Design review of a minibinder against Hydrolase GDSL

The target is Hydrolase GDSL from Actinomycetes, with the sequence: MNPADDFFAESSDSEVLPLSTAVELLRGSDWRRFAVFGDSLSLGVGDATPGYRELGWPDRLARVLWELDPEMRYLNTAQIGATTTQALQTQRQQIDSFRPDLLHLNSGANDIMRRQLDWDDIESKLRAMWQWAARTGAQLSVFTLGRAFVIPKIEDWTSRITRLNELTRNLATEFNAALGEAWDHPLNNRAELLSQDRIHFSTSGQAVLASLIVQALADRLNQPSVPKGLSIR

The starting design is an 80-residue minibinder: MTEEEKKELRKKLKEFLKYFKDVKSAEEIYEIWKKVIKELPEYAKEVAAGLYYALYLFFDDGNGKLDFDELEKFIDEILD

Predicted complex (target, then binder):
């Protein structure tokens, strides 16, 4: 058996974009500085799945971008357990100094894991995060949380995650972000989706998530836009 | 799960809390939990996953401390 066979499950997975396909989908992008902001979902932590590369989703996207430009710069400031406030306090300055032209941001999952929720505050904090991210001038990206993300002892969890996803979709639309839709994606039915912690995606789930993000970015590359020097009066 | 299995798991999960007595951050909670959950038999892991959430719920970022009284109550509850 040669080393290439170690990733046979991944290369045979119809939900995972091959590297060459992802590179072709993003050909023509001008992104040279990729940053990732948020919590453990942005960080891409998870256990290895046999037959899949040991890469989280953001490292997988970085790999695609490096094929397009070997001098692409990559920064992931995400922190396990960060609320939106904590992420803004600890990550913003480093990302501002990095000057990304592609910025991924996921936050809110830890905010809704509290006993008491103040949804006006949660929405205000998320909006502040998106306003800051937009001021960087980067193309933004985000993903929704999947159905498989379940907290057994929070009785209203489905209501919380659904509301957070709707806020995410609305903000992604408002700020013209690439949106990876995970809520109803077939990845939720994968038996091996979750790591041993029963919360974070394994590397097979990370591979599928990276493929979602690549497709969402490719869709943004094909969107018509109004040139900055033109206006209609 | 039998009553004897519940009793044994309750005791084991409460013993696991000692590994978290000195945590100062959410990242430390995650790294310790990854190791601890490997010590559980497979039948217990789905029930115990809720404890991971409780570790964050009862972690006070302002003083870097876990509320072990609340965590023990939670363990009793998930194995009730």
């Amino acid at each position: 058996m040669n080393p290439a066979d170690d990733f046979f499950a991944e290369s045979s997975d119809s939900e995972v974009l091959p590297l060459s396909t992802a590179v072709e989908l993003l050909r023509g992008s001008d992104w040279r500085r990729f940053a990732v902001f948020g919590d453990s979902l942005s960080l891409g932590v998870g256990d290895a799945t046999p037959g899949y590369r040991e890469l989280g989703w953001p490292d997988r996207l970085a790999r695609v971008l490096w094929e397009l430009d070997p001098e692409m710069r990559y920064l992931n400031t995400a922190q396990i357990g960060a609320t939106t406030t904590q992420a803004l306090q600890t990550q913003r300055q480093q990302i501002d100094s990095f000057r990304p032209d592609l910025l991924h941001l996921n936050s809110g999952a830890n905010d809704i894991m509290r006993r008491q929720l103040d949804w006006d505050d949660i929405e205000s904090k998320l909006r502040a995060m998106w306003q800051w991210a937009a001021r960087t001038g980067a193309q933004l990206s985000v993903f929704t949380l999947g159905r498989a993300f379940v907290i057994p002892k929070i009785e209203d969890w489905t209501s919380r995650i659904t509301r957070l996803n709707e806020l995410t979709r609305n903000l992604a639309t408002e700020f013209n972000a690439a949106l990876g839709e995970a809520w109803d994606h077939p990845l939720n039915n994968r038996a091996e989706l979750l790591s041993q912690d029963r919360i974070h995606f394994s590397t097979s789930g990370q591979a599928v998530l990276a493929s979602l993000i690549v497709q969402a970015l490719a869709d943004r590359l094909n969107q018509p836009s109004v040139p900055k020097g033109l206006s209609i009066r | 799960m039998t009553e004897e299995e519940k009793k044994e798991l309750r005791k084991k999960l409460k013993e696991f809390l000692k590994y978290f007595k000195d945590v100062k951050s959410a990242e430390e909670i995650y790294e310790i939990w990854k190791k601890v959950i490997k010590e559980l038999p497979e039948y217990a892991k789905e029930v115990a996953a809720g404890l991971y959430y409780a570790l964050y719920l009862f972690f006070d970022d302002g003083n870097g401390k876990l509320d072990f009284d609340e965590l023990e109550k939670f363990i009793d509850e998930i194995l009730d």

All structures and binding effects described here are computational predictions, not laboratory measurements.

The first design applies Tyr30Phe, Trp33Arg and Glu46Lys to the starting binder, the initial reference. On binder helix 2, Tyr30 rests against the target's Val45, Ile80 and His200, and Trp33 against its Asp197; on helix 3, Glu46 forms a salt bridge with target Arg198. Predicted affinity decreases, and the mutations are dropped. The complex cannot be modelled reliably, but new positive charge near Arg198 and loss of the tyrosine hydroxyl are both plausible causes.

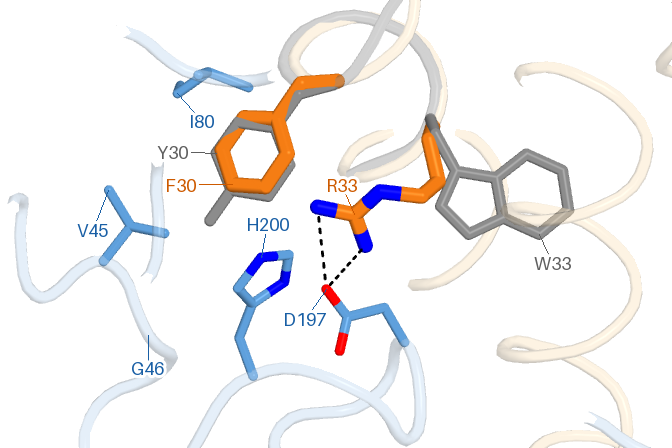
Tyr30Phe and Trp33Arg near target Val45, Ile80, Asp197 and His200, with old side chains gray, new ones orange and target residues blue. Here and below, any dashes link polar atoms that lie close in one sampled model; the text follows the consensus of the predictions, so the two can differ.

The next design combines Tyr30Ser and Trp33His, at the same aromatic positions, with Ala49Glu on helix 3, where alanine contacts target Arg198. It is far inferior by the score and is set aside. Its placement on the target is uncertain. Smaller side chains at 30 and 33 may give up contact surface, and Glu49 may bring an acid too near target Asp197.

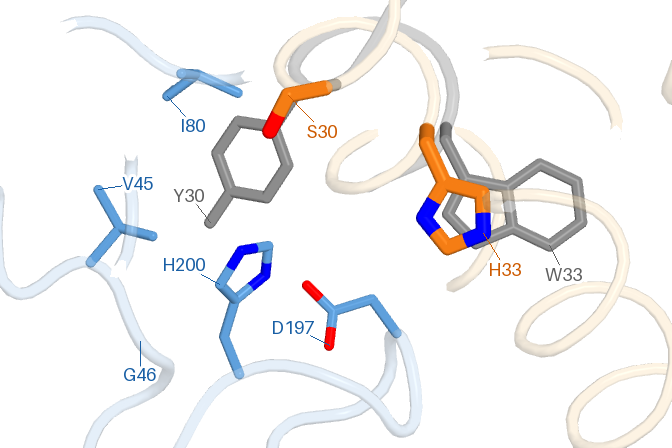
Tyr30Ser and Trp33His overlaid on the reference pose, beside target Val45, Ile80, Asp197 and His200.

Tyr30Leu, Glu42Asp and Ala49Leu change the tyrosine beside target His200 and two helix 3 contacts with target Arg198, including the Glu42 salt bridge. Predicted affinity decreases, so the reference stands. No dependable binding geometry emerges. All the mutants so far replace Tyr30, which suggests that it matters, although none changes it alone.

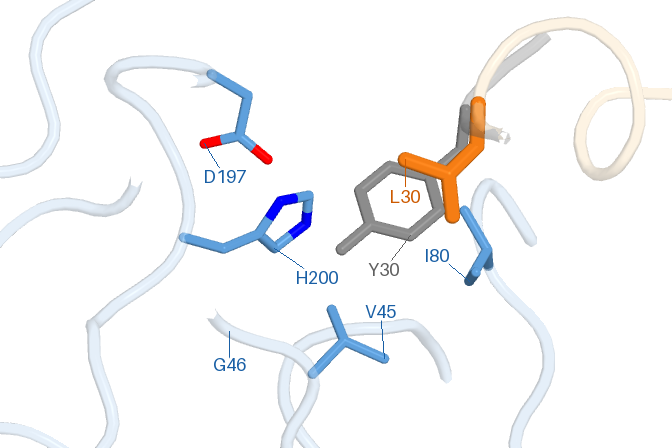
Tyr30Leu superimposed on the reference pose, with target Val45, Ile80, Asp197 and His200.

Ala49Val alone enlarges the small side chain lying against target Arg198. This design is superior by the score and becomes the reference. Val49 keeps that contact and also reaches target Asp197, so its extra methyl groups probably fill spare room against this loop.

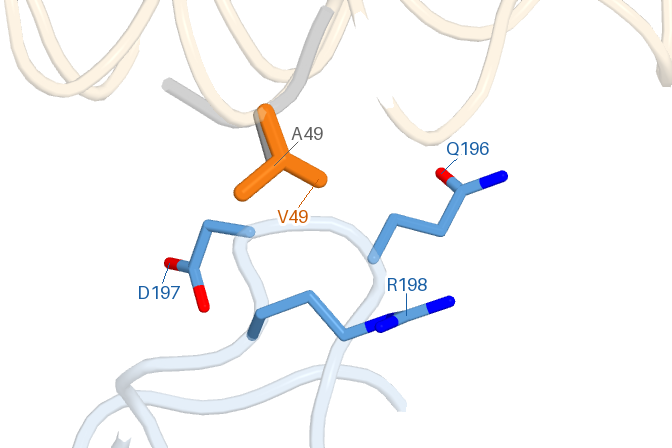
Ala49Val beside target Gln196, Asp197 and Arg198.

Phe16Tyr, Leu57Glu and Ile78Leu follow. Phe16 on helix 1 has no regular target contact, Leu57 on helix 3 leans on target Arg114, and Ile78 on helix 4 grazes target Lys153. Predicted affinity increases, and all three are carried forward. Glu57 lies against the target's Arg114 and Arg115, forming a salt bridge with Arg115 and a hydrogen bond to its backbone. Leu78 contacts Lys153 and hydrogen-bonds to it through the binder backbone, while Tyr16 stays out of the interface. An acid likely suits the paired arginines better than leucine, though the other mutations may contribute.

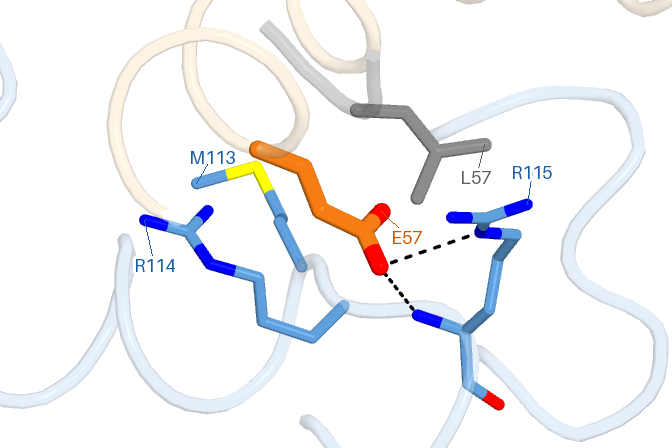
Leu57Glu beside target Met113, Arg114 and Arg115.

Ala26Trp, Tyr56Ile and Leu78Trp replace a helix 2 alanine that brushes target Ile80, a helix 3 tyrosine on target Gly81, and the leucine at target Lys153. Predicted affinity decreases sharply, and none is kept. Trp26 reaches the target's Gly81 and Arg114, but positions 56 and 78 lose steady contact, and binder Asp60 loses its hydrogen bond to target Gln86. The two large rings may disturb the fit, but their effects cannot be separated from that of Ile56.

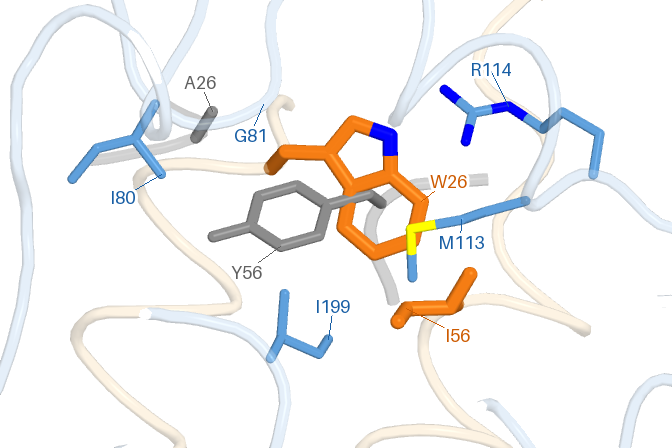
Ala26Trp and Tyr56Ile near target Ile80, Gly81, Met113 and Arg114.

Another design carries Ala26Gly, Trp33Tyr and Glu46Asp. In the reference these residues make only glancing contacts: Ala26 with target Ile80, Trp33 with target Asp197, and Glu46 with target Pro152 and Arg198. Superior by the score, it takes over as the reference. Tyr33 hydrogen-bonds to the Asp197 backbone and touches target Ile199, Asp46 sits against Pro152 and forms a salt bridge with Arg198, and Gly26 stays peripheral. Binder Tyr30 also gains a hydrogen bond to Asp197. The slimmer ring at 33 may let both tyrosines engage this loop, though its share of the gain is not isolated.

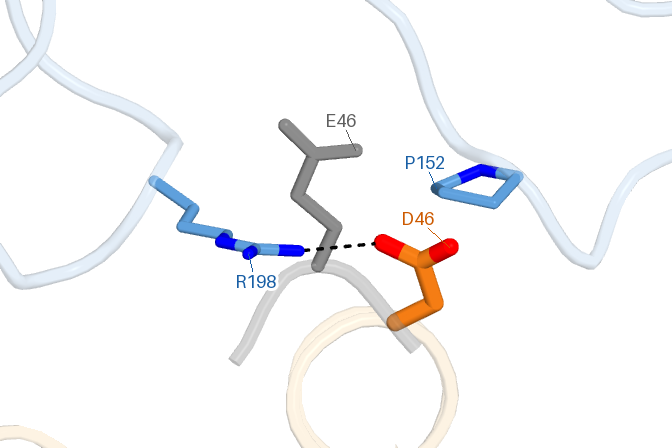
Glu46Asp beside target Pro152 and Arg198.

Tyr33Trp, Asp46Phe and Glu57Leu alter the residues bonded to the target's Asp197, Arg198 and Arg115, respectively. By the score the result is far inferior, and the reference is retained. There is no trustworthy model of the complex, but removing polar partners for two target loops at once is a likely cause.

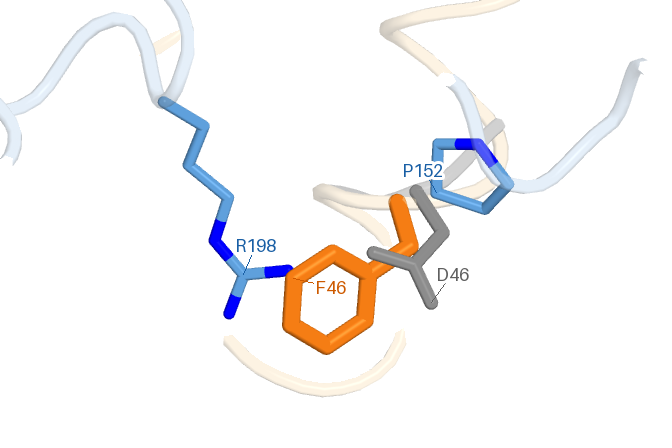
Asp46Phe overlaid on the reference pose, near target Pro152 and Arg198.

Gly50Ala, Tyr53Phe and Tyr56Asn all lie on helix 3. Gly50 has no lasting contact, Tyr53 sits among the target's Met113, Ile151 and Ile199, and Tyr56 covers its Gly81. Predicted affinity increases, making this the new reference. Ala50 reaches target Lys153, Phe53 keeps the same neighbours, and Asn56 only skims Gly81. Binder Asp61 gains a salt bridge with target Arg114. The added contacts, or a less polar side chain in the hydrophobic patch, could explain the gain.

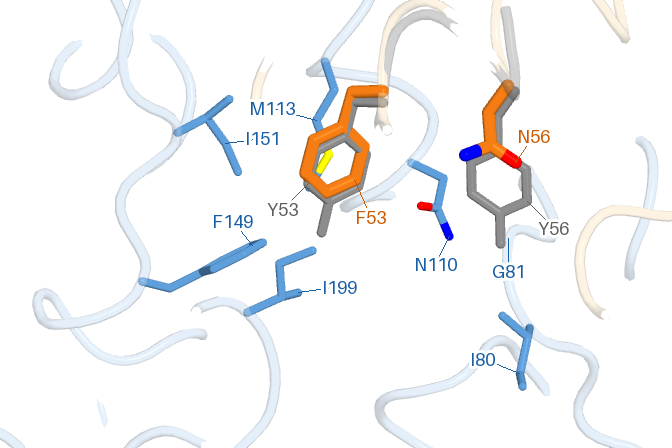
Tyr53Phe and Tyr56Asn among target Gly81, Met113, Ile151 and Ile199.

Gly26Ser, Ala50Ile and Phe74Leu modify a faint contact with target Ile80, the alanine at target Lys153, and a faint helix 4 contact with target Arg115. The design is about level by the score and is not adopted. Ile50 extends to the target's Ile151 and Ile154, but Leu74 makes no steady contact, binder Val49 leaves Ile151, and binder Leu78 leaves Lys153. The gains and losses may cancel.

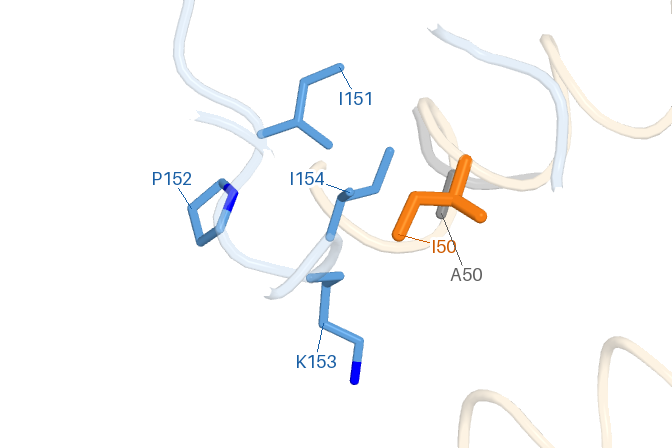
Ala50Ile beside target Ile151, Pro152, Lys153 and Ile154.

Phe53Ile alone replaces the ring lying on the target's Met113, Ile151 and Ile199. Predicted affinity is essentially unchanged, and Phe53 stays. Isoleucine retains Met113 and Ile151 while losing Ile199, which suggests that hydrophobic contact here need not be aromatic.

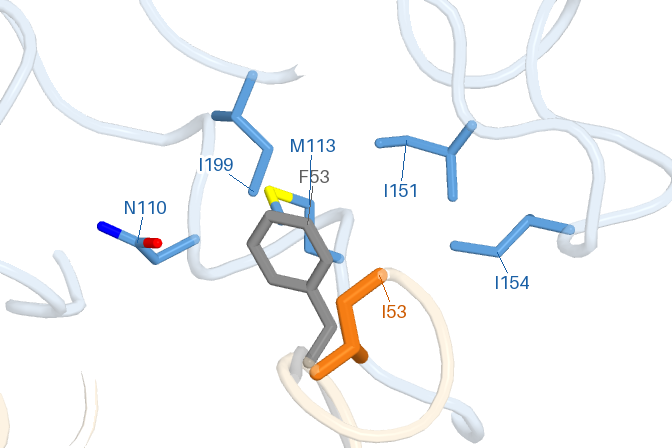
Phe53Ile among target Met113, Ile151, Ile154 and Ile199.

Gly26Phe, Asp46Met and Glu57Asp change the glycine near target Ile80 and the acids paired with target Arg198 and Arg115. The design roughly ties with the reference, which remains in place. Phe26 finds the target's Gly81 and Gln86, and Met46 keeps target Pro152 but gives up the salt bridge. Asp57 reproduces the interactions of glutamate. Either acid seems to serve at 57, while the bridge from 46 appears dispensable, at least in this combination.

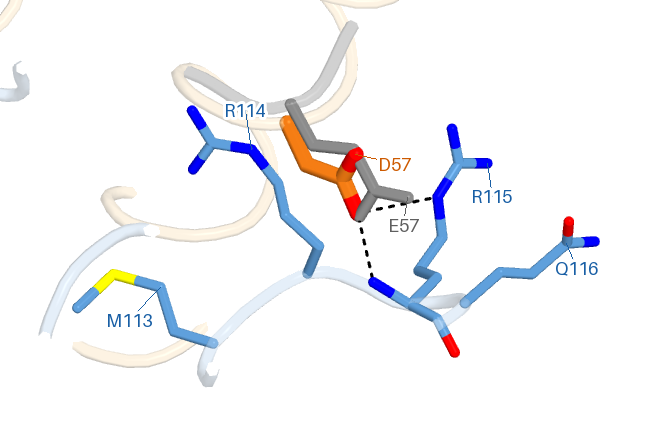
Glu57Asp beside target Arg114, Arg115 and Gln116.

Glu57Tyr changes only the acid that engages the side chain and backbone of target Arg115. Predicted affinity decreases, and glutamate is retained. Tyrosine still lies against the target's Arg114 and Arg115 but makes neither the salt bridge nor the backbone hydrogen bond. Those polar interactions likely give this position its value, and a new bridge from binder Asp61 to Arg115 does not appear to replace them.

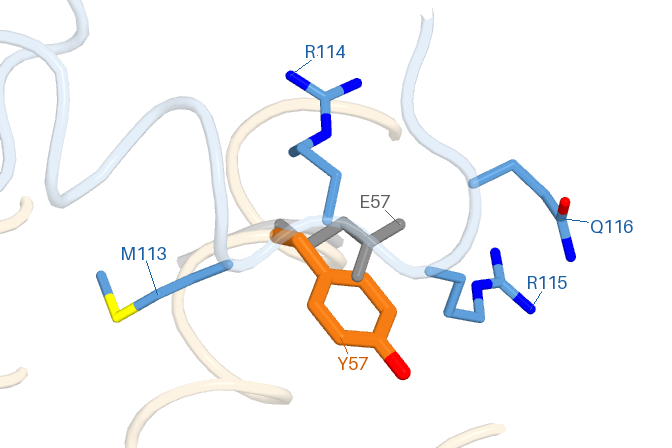
Glu57Tyr beside target Arg114, Arg115 and Gln116.

Tyr33Glu, Val49Ile and Asp61Glu come next. Tyr33 bonds to target Asp197, Val49 touches target Ile151 and Arg198, and Asp61 on helix 3 pairs with target Arg114. The combination is inferior by the score and is discarded. Ile49 adds the target's Pro152 and Ile199, and Glu61 switches to its Arg115. However, Glu33 disengages, and binder Tyr30 loses its hydrogen bonds to target Asp197 and His200. Repulsion between Glu33 and Asp197 may unsettle this part of helix 2.

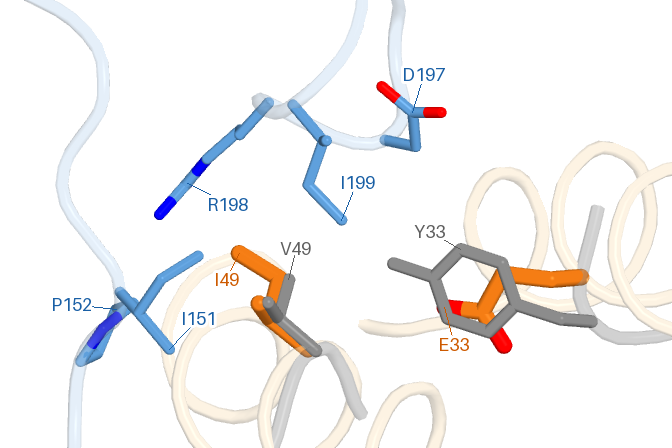
Val49Ile and Tyr33Glu near target Ile151, Pro152, Asp197, Arg198 and Ile199.

Lys38Glu, Phe58Asn and Asp61Asn affect a light helix 2 contact with target Gln196, a helix 3 ring against target Arg115, and the bridge to target Arg114. Predicted affinity holds about steady, and the reference is kept. None of the new residues contacts the target consistently, so the original interactions probably contribute little.

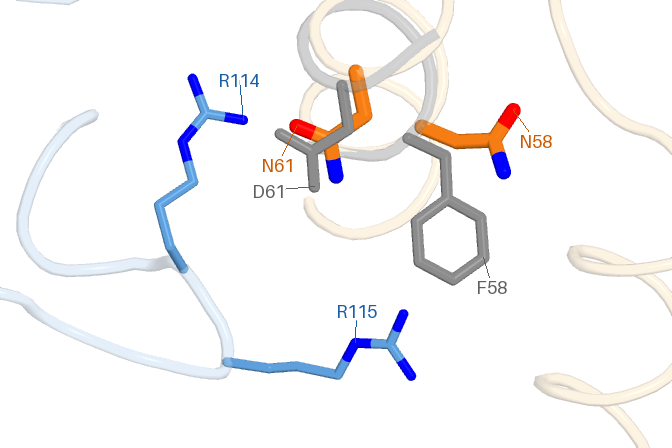
Asp61Asn and Phe58Asn near target Arg114 and Arg115.

Asp46Glu lengthens the acid that touches target Pro152 and pairs with target Arg198. The two designs are comparable by the score, and Asp46 stays. Glu46 keeps Pro152 but loses the salt bridge, further evidence that this bridge is not essential.

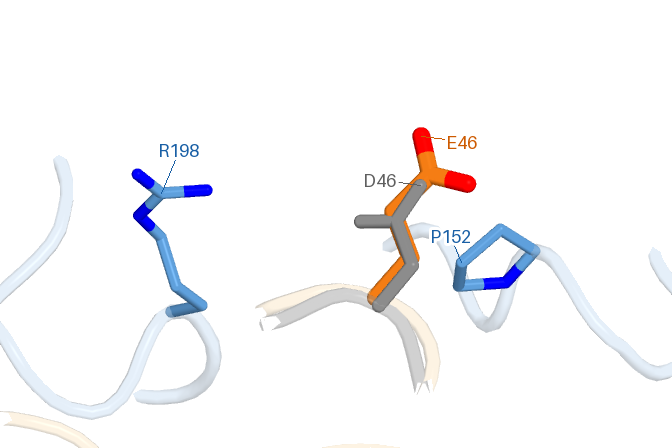
Asp46Glu beside target Pro152 and Arg198.

Lys45Glu, Asp46Phe and Glu57Leu replace a helix 3 lysine resting on target Arg198 and the acids paired with target Arg198 and Arg115. A large decrease in predicted affinity follows, and the mutations are rejected. The binder cannot be placed with confidence, so contacts offer no explanation. Losing the acid at 57 probably contributes, as with Glu57Tyr, and Phe46 or Glu45 may add to the cost.

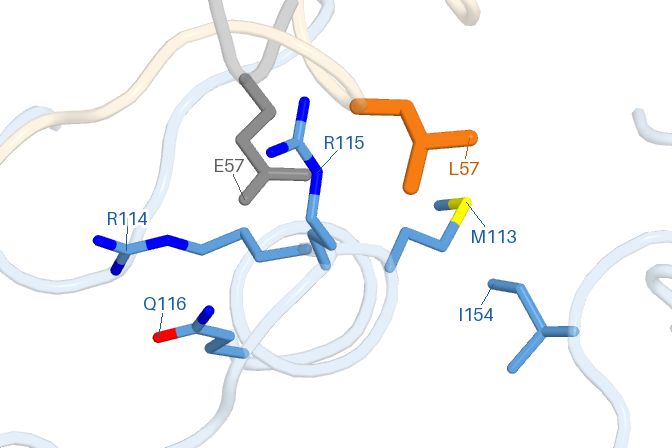
Glu57Leu superimposed on the reference pose, near target Met113, Arg114 and Arg115.

The best design overall is the reference established by Gly50Ala, Tyr53Phe and Tyr56Asn, which also carries Phe16Tyr, Ala26Gly, Trp33Tyr, Glu46Asp, Ala49Val, Leu57Glu and Ile78Leu. It is far superior to the starting design by the score, and its interface is confidently predicted.

Its sequence is: MTEEEKKELRKKLKEYLKYFKDVKSGEEIYEIYKKVIKELPEYAKDVAVALYFALNEFFDDGNGKLDFDELEKFIDELLD

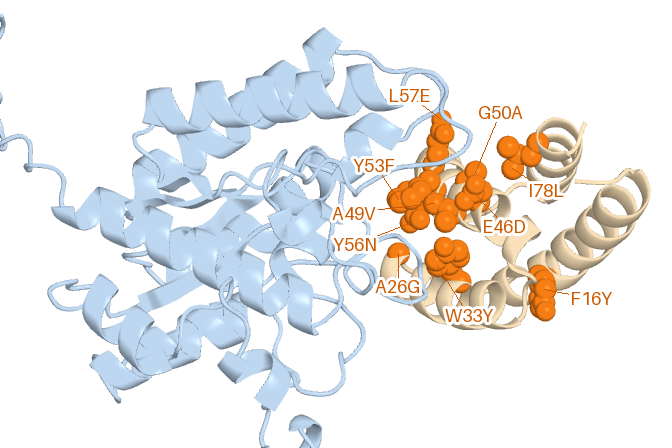
The whole final complex, with the target pale blue, the binder pale orange and side chains that differ from the start as orange spheres.

Against this target, the predictions favor polar anchors on two loops with hydrophobic packing between them. Tyrosines at binder positions 30 and 33 supply hydrogen bonds to the target loop bearing Asp197 and His200. An acid at binder position 57, glutamate or apparently aspartate, engages both the charge and the backbone of target Arg115. Between these anchors, valine is preferred to alanine at 49, against target Arg198, and either phenylalanine or isoleucine at 53 covers target Met113 and Ile151. Binder positions 26, 38, 50, 58, 61 and 74 appear more permissive, and 46 accepts aspartate, glutamate or methionine.

The predictions argue most directly against removing the acid at 57. On the less certain evidence of combined mutations, they also disfavor replacing Tyr30, placing a charge at 33 or 49, putting lysine or phenylalanine at 46, and combining tryptophans at 26 and 78 with isoleucine at 56.